# Editing a minibinder against a response regulator receiver domain

The starting design was a 66-residue minibinder that laid two helices across a response regulator receiver domain, covering a helical face and the loops beside it. All structures here were computer models, and every effect on binding was predicted from them rather than measured.

Target sequence: MSEPQAKVPDQRRDIHVLLVEDEPAIGMACQRVLTGRGFKVTVAVDGQAAQSLLESNAYDICLLDIRTPQISGEELFKWIQVKRPELVPSVILTTGDVISGDTARFIQTSGRPSLPKPFAPNELLEIVTAVLGQLPYESGK

Starting binder sequence: NEDEEEYIEEMLKFLEDFLEYLEEEEKESDDEDYREYLREFKEELMEVYEKFLKWRKKKKKKKKKR

Predicted structure:
């Protein structure tokens, strides 16, 4: 029953979250919750901005809205699988409350955890912490 | 538009859950810098919340029957 890494990440060192979200209110709220807990957060408002950021930067967690403009979250996930496969275990999918059968199937086959909207702040923090706890941990740095 | 109405209500619920979280977090923290951060965040969120309330109010006026 113990949590893997039950404590907040030690030293709150440079855990960098990419948040792909086109709704400004959701983006701001999530950014501020995570920043308040010591995460560094970059928000991309569409899939093309997200892909550009991923080409140039390292991230520890990627929260991907499946329904993003320009490049869809599914397309972005496929791109990650090819170009940044090390990030696949760091991906968390967010979904709207209207989910098509195609979207549900994508989530199922992706193997990634999903967070349906609307979600509470503790749900966001819990899923981010859980995924971080499953990643290789850089102790001593 | 029924989709727009649903979106507004979902956003209001989302924002209400976050505002409730901020109140609880501020109450439980002894860190004054963090408490000030939370108050600032709450102010930002309240502004957004009121914009969605105003949007909902406009939509109900649009649906009124004279």
């Amino acid at each position: 029953m113990s949590e893997p890494q039950a404590k907040v990440p030690d030293q709150r060192r440079d855990i960098h979250v990419l948040l792909v979200e086109d709704e400004p209110a959701i983006g701001m709220a999530c950014q501020r919750v995570l920043t308040g807990r010591g995460f560094k957060v970059t928000v991309a408002v569409d899939g093309q901005a997200a892909q550009s950021l991923l080409e140039s930067n390292a991230y520890d967690i990627c929260l991907l809205d499946i329904r993003t403009p320009q490049i869809s979250g599914e397309e972005l996930f496929k791109w990650i699988q090819v170009k940044r496969p090390e990030l696949v275990p760091s991906v968390i999918l967010t979904t709207g409350d209207v989910i098509s059968g195609d979207t549900a199937r994508f989530i199922q086959t992706s193997g990634r955890p999903s967070l349906p909207k609307p979600f509470a702040p503790n749900e966001l923090l819990e899923i981010v912490t859980a995924v971080l706890g499953q990643l290789p941990y850089e102790s001593g740095k | 538009n029924e989709d727009e109405e649903e979106y507004i209500e979902e956003m209001l619920k989302f924002l209400e859950d976050f505002l409730e979280y901020l109140e609880e977090e501020e109450k439980e923290s002894d860190d004054e810098d963090y408490r000030e951060y939370l108050r600032e965040f709450k102010e930002e969120l309240m502004e957004v919340y009121e914009k969605f309330l105003k949007w909902r109010k406009k939509k109900k006026k649009k649906k009124k029957k004279r």

On binder helix 1, M11, F14, F18 and Y21 covered a largely nonpolar strip that included target I26, A29, V33, F119 and P121. Binder Y7 hydrogen-bonded to target E23 at one end, and binder E25 paired with target R37 at the other. Helix 2 set Y37, F41, E44 and L45 around target M28 and R32. Below, residues belong to the binder unless marked as the target's, and the parent is the best design so far.

Design 1. Predicted binding after K13E and E44L was worse than the parent's. Position 13 stayed against target P118 with its charge reversed, while L44 lay against target R32 where E44 had formed a salt bridge. Either change in charge could have contributed, and neither edit was kept.

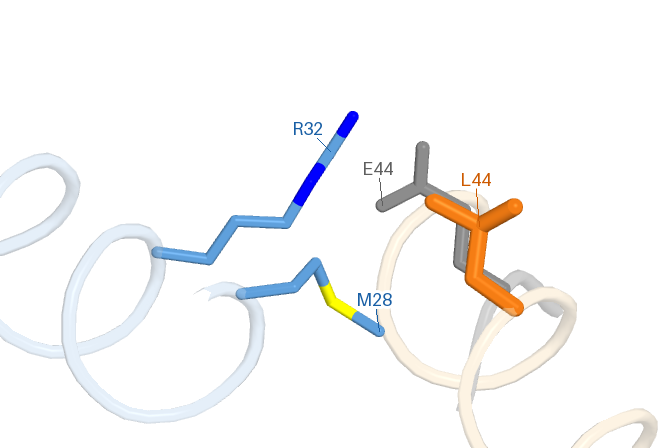
E44L beside target M28 and R32, with the old side chain in gray, the new one in orange and target residues in blue. Each close-up shows one of several predicted models, with close polar atoms joined by dashes; the text follows the consensus of the predictions, so the two can differ.

Design 2. With F18M and Y37M, modelled binding moved far downward. F18 had lain against target A29, C30, V33, F119 and P121, and Y37 had hydrogen-bonded to target R32. Methionine offers neither a flat ring nor a hydroxyl, a plausible cost, but the design could not be placed reliably on the target.

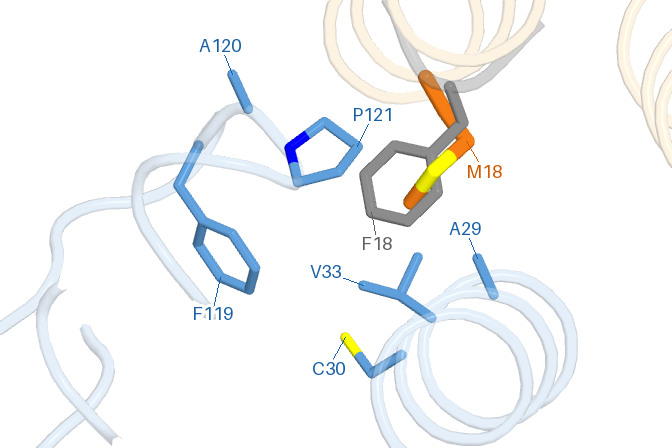
F18M among target A29, C30, V33, F119 and P121.

Design 3. For F14Y and E25D, predicted binding went down sharply. D25 kept the salt bridge to target R37, and Y34 gained a hydrogen bond there, but position 14 lost target A29 and Y21 lost target L125. The added hydroxyl may have suited the nonpolar site around position 14 poorly.

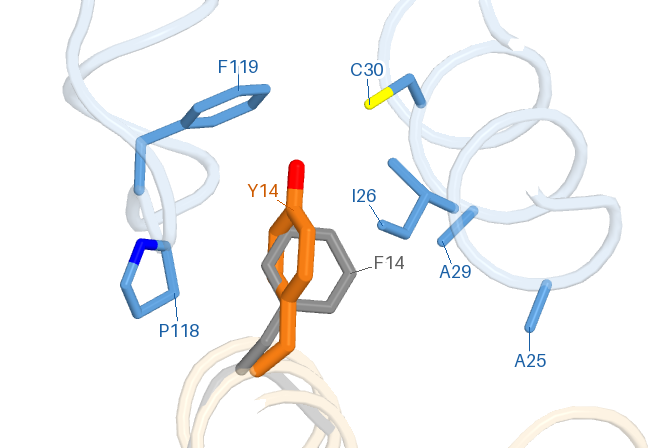
F14Y near target I26, A29, P118 and F119.

Design 4. Carrying E10I and F41Y, the binder was expected to attach much less firmly. E10I removed a negative charge near target D97, while F41Y added a hydroxyl to a ring seated on target M28, A29, R32 and V33. Burying that polar group may have been costly, though no trustworthy pose was available to show it.

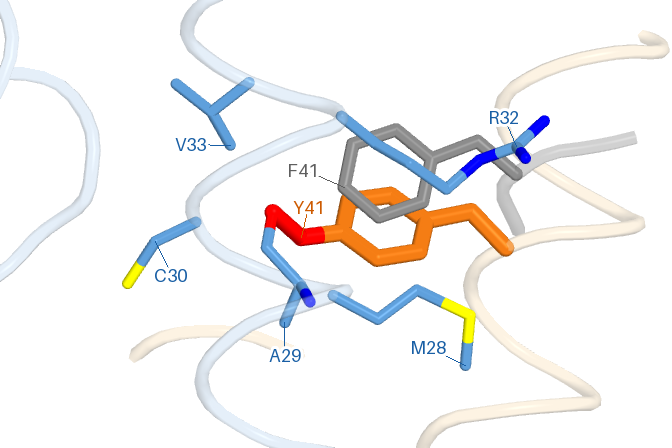
F41Y with target M28, A29, R32 and V33.

Design 5. Y37S and F41N seemed to hurt badly in the model. S37 lost the tyrosine's hold on target R32 and G36. N41 hydrogen-bonded to target R32 but gave up target M28, A29 and V33. Small polar groups apparently could not replace the two rings, despite new contacts elsewhere.

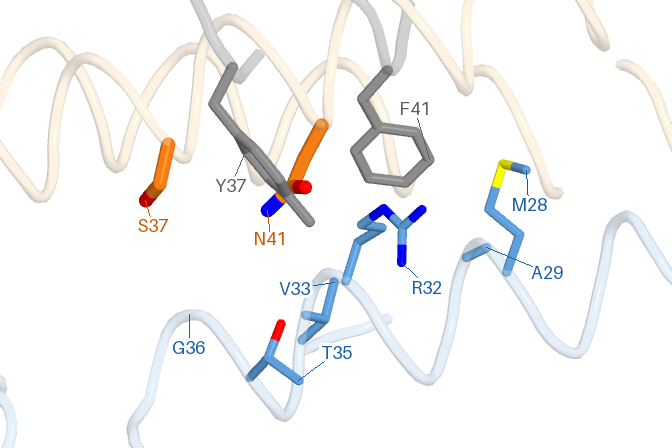
F41N and Y37S by target M28, A29, R32, V33 and G36.

Design 6. The computed outcome of E6Q and Y34H was a large loss in binding. Q6 only grazed target D97, from a position with no stable contact before, and H34 no longer rested on target G36. Glycine leaves backbone exposed for a ring to cover, but these small contact changes did not explain so large a drop.

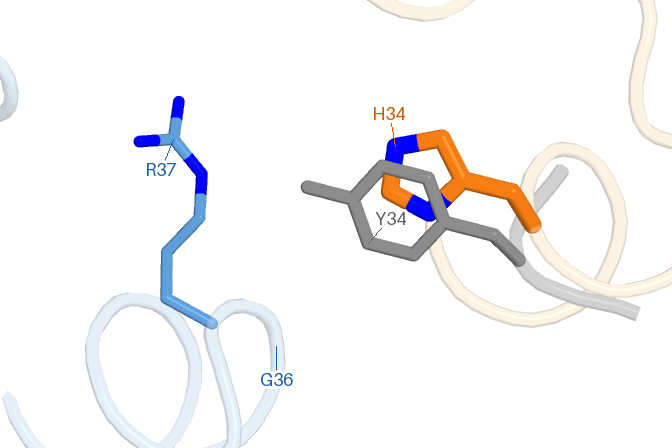
Y34H next to target G36 and R37.

Design 7. Predicted binding after F14E and F18W was far worse than the parent's. The two phenylalanines had covered the nonpolar strip from target I26 to P121, and no dependable pose emerged without them. A buried charge at 14, excess bulk at 18, or both may have been responsible.

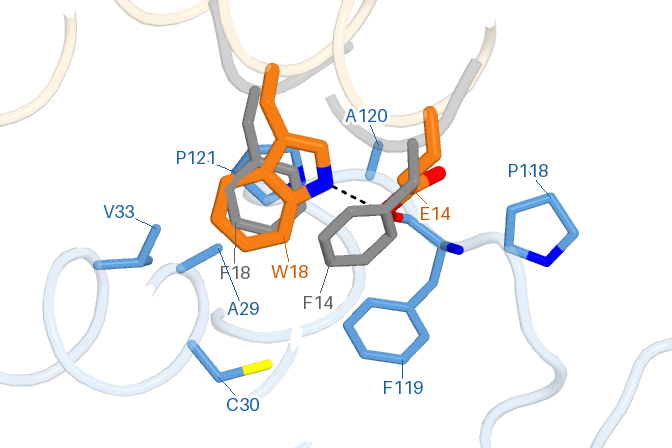
F18W and F14E with target A29, V33, P118, F119 and P121.

Design 8. With E6M and F41W, modelled binding moved steeply downward. M6 merely brushed target V98, while W41 kept target A29, R32 and V33 but lost target M28. The larger ring probably fitted less well where phenylalanine had sat.

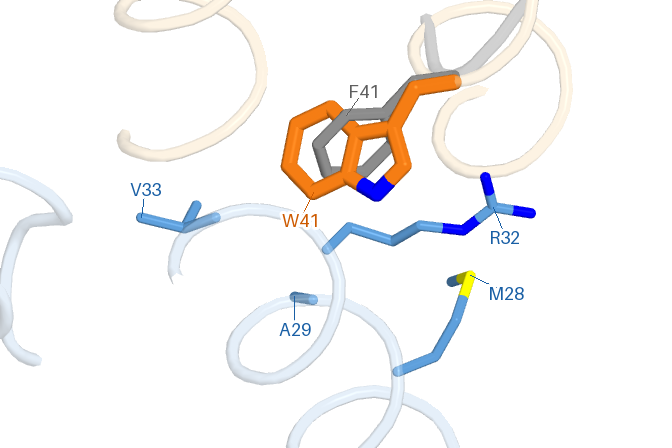
F41W near target M28, A29, R32 and V33, with the old binder laid onto the new pose.

Design 9. For E6R and V48F, predicted binding went up. R6 reached target D97 and V98, bringing a positive charge to an acidic spot. V48 had only skimmed target A25 and M28, whereas F48 lay against both and against target P24. E10 also settled onto target K117 and P118, and the Y37 backbone hydrogen-bonded to target R32, although F18 lost target C30. Wider coverage likely helped, with neither edit's share isolated. This design became the parent.

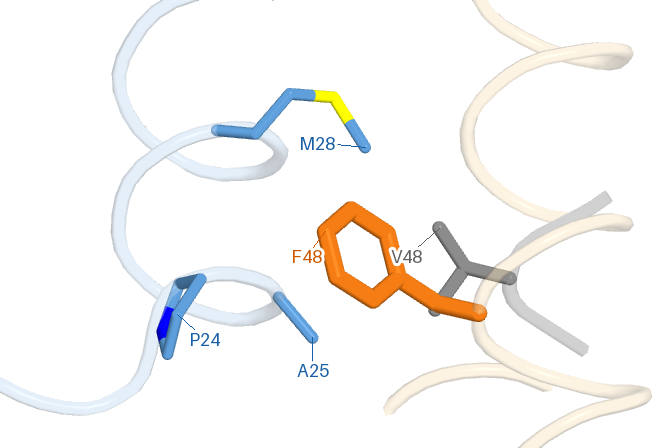
V48F beside target P24, A25 and M28.

Design 10. Carrying F18R and Y37L, the binder was expected to hold on far less firmly. F18R introduced a charge where a ring had met target V33, F119 and P121, and leucine could not supply the Y37 side chain's hydrogen bonds to target R32. Both were plausible costs, but the new pose was too uncertain to interpret.

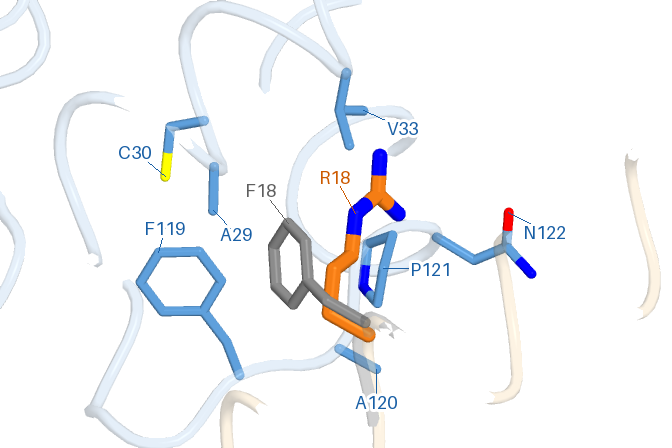
F18R near target A29, V33, F119 and P121, with the variant laid onto the earlier design's pose.

Design 11. E10S and L22A seemed to help in the model. S10 only brushed target K117 and P118, but it removed the negative charge near target D97, which may have eased repulsion. Position 22 had no lasting target contact before or after, though an indirect effect remained possible. E40 gained a salt bridge to target R32 as Y37 lost some of its hydrogen bonding there, and Y21 traded target N122 for target V33. Both edits were carried into the new parent.

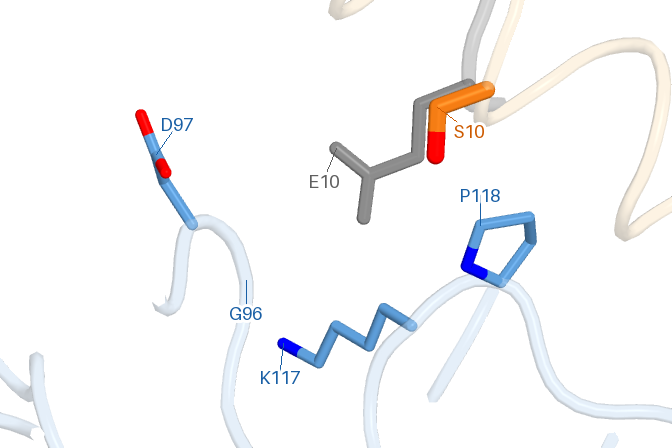
E10S with target G96, D97, K117 and P118.

Design 12. The computed outcome of D17Y and F52T was essentially no change. Y17 lay along target P118, F119 and A120, a loop that D17 had hardly reached, while T52 gave up faint contact with target E23 and A25. The added packing brought no net gain, and the parent stood.

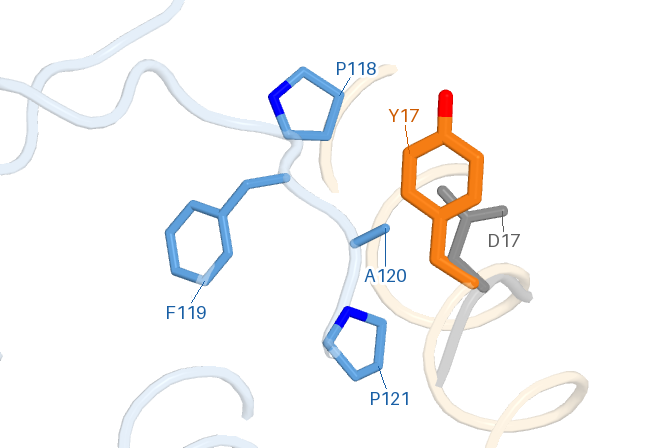
D17Y beside target P118, F119, A120 and P121.

Design 13. Predicted binding after E25K and F48H was on par with the parent's. K25 lost the salt bridge to target R37, and H48 kept target P24 and A25 but not target M28. Neither lost contact appeared essential, and the edits were not adopted.

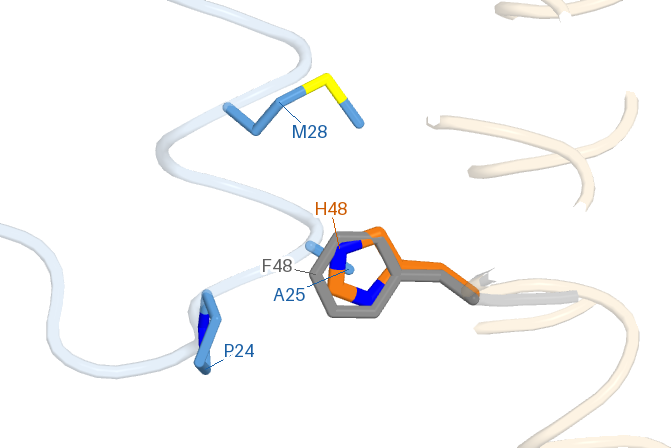
F48H near target P24, A25 and M28.

Design 14. With Y21R and F41R, modelled binding moved far downward. Y21 had covered target V33, P121 and L125 and hydrogen-bonded to target R37, while F41 had rested beside target R32. Arginines there probably sacrificed nonpolar packing and met like charges, although the model found no reliable arrangement.

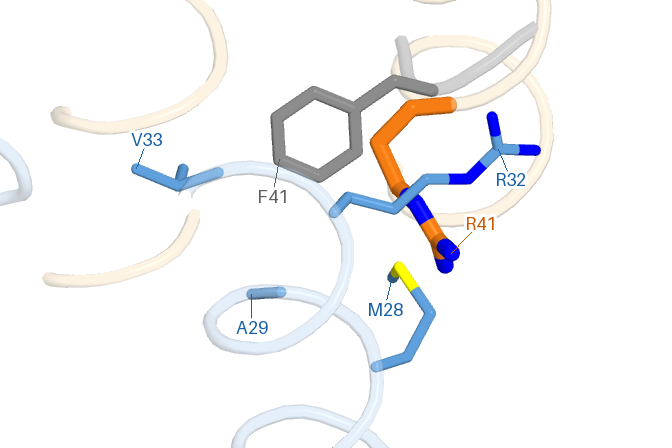
F41R by target M28, A29, R32 and V33, with the variant laid onto the earlier design's pose.

Design 15. For F18I and E40W, predicted binding went down sharply. Short, branched isoleucine may have failed to span target A29 to P121 as F18 had, and tryptophan could not keep the E40 salt bridge to target R32. With the pose uncertain, the new contacts could not be read.

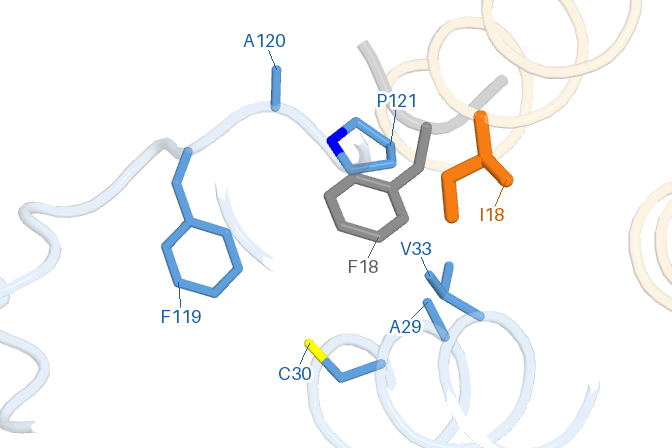
F18I among target A29, V33, F119, A120 and P121.

Design 16. Carrying F14L and L45Y, the binder was expected to attach less firmly. L14 touched target I26 and P118 but lost target A29 and F119. Y45 kept target M28 and hydrogen-bonded to the backbone of target A29, yet F41 lost both residues and E40 lost its salt bridge. The smaller leucine may have underfilled its site, or the tyrosine may have crowded F41.

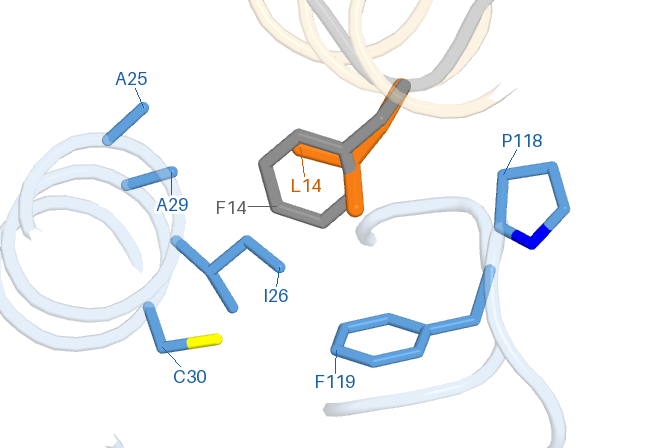
F14L with target I26, A29, P118 and F119.

Design 17. E40N and E44G seemed to do little in the model. Both salt bridges to target R32 disappeared, leaving N40 just grazing it and G44 scarcely reaching target M28, while L45 gained target A29. The bridges appeared dispensable, as solvent-exposed ones often are. The parent was retained.

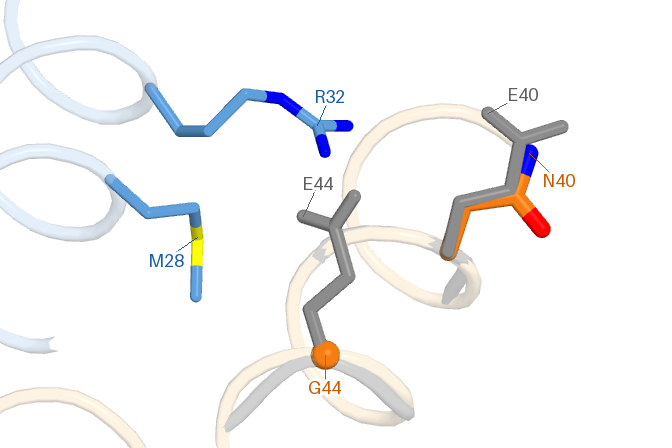
E44G and E40N beside target M28 and R32.

Design 18. The computed outcome of E25D and F48Y was no appreciable change. D25 still paired with target R37, and Y48 still covered target P24, A25 and M28. The tolerance of E25D here suggested that F14Y had caused the loss in design 3, although the parents differed.

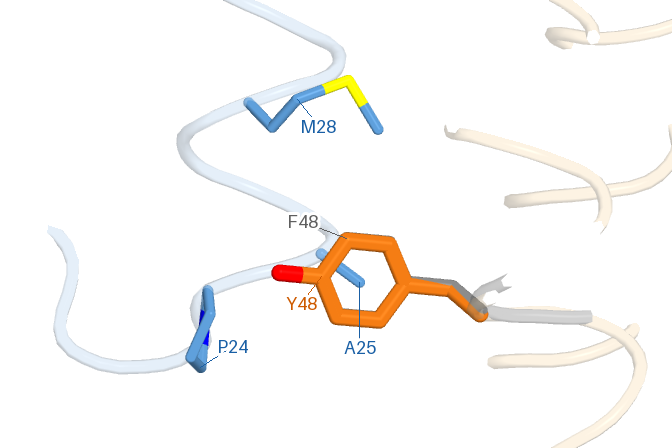
F48Y next to target P24, A25 and M28.

Design 11 was the best overall, carrying E6R, E10S, L22A and V48F. It was predicted to bind better than the start, and its interface was modelled with confidence.

Final binder sequence: NEDEERYIESMLKFLEDFLEYAEEEEKESDDEDYREYLREFKEELMEFYEKFLKWRKKKKKKKKKR

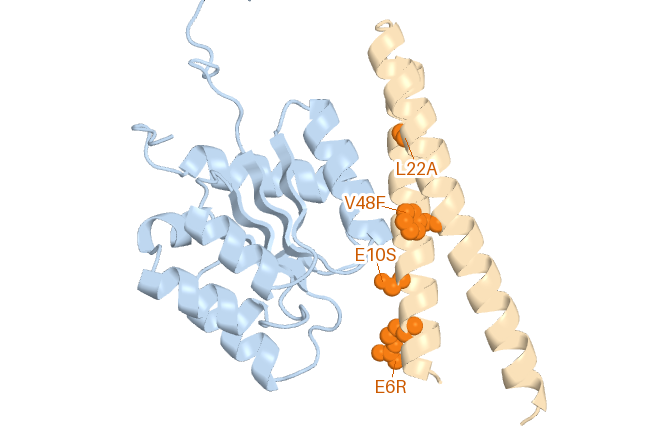
The final complex, with the target in pale blue, the binder in pale orange and side chains that differ from the start as orange spheres.

Against this target, the predictions favored an aromatic core: phenylalanines at 14, 18 and 41 over target I26, M28, A29, V33, F119 and P121, flanked by Y21 and Y37, which combined packing with hydrogen bonds to target R37 and R32, respectively. Every design that altered one of these, or Y34 over target G36, fared worse, though always with a second edit present.

At the edges, the predictions favored a ring at 48 over target P24 and A25, where phenylalanine, tyrosine and histidine all appeared acceptable. They also favored the designs that placed arginine at 6 and serine at 10, removing acids near target D97, although neither edit was tested alone and R6 was not among the final design's steady contacts. Salt bridges from 25, 40 and 44 seemed optional. The changes to avoid were those that brought charge, extra polarity or a different side-chain size into the aromatic core.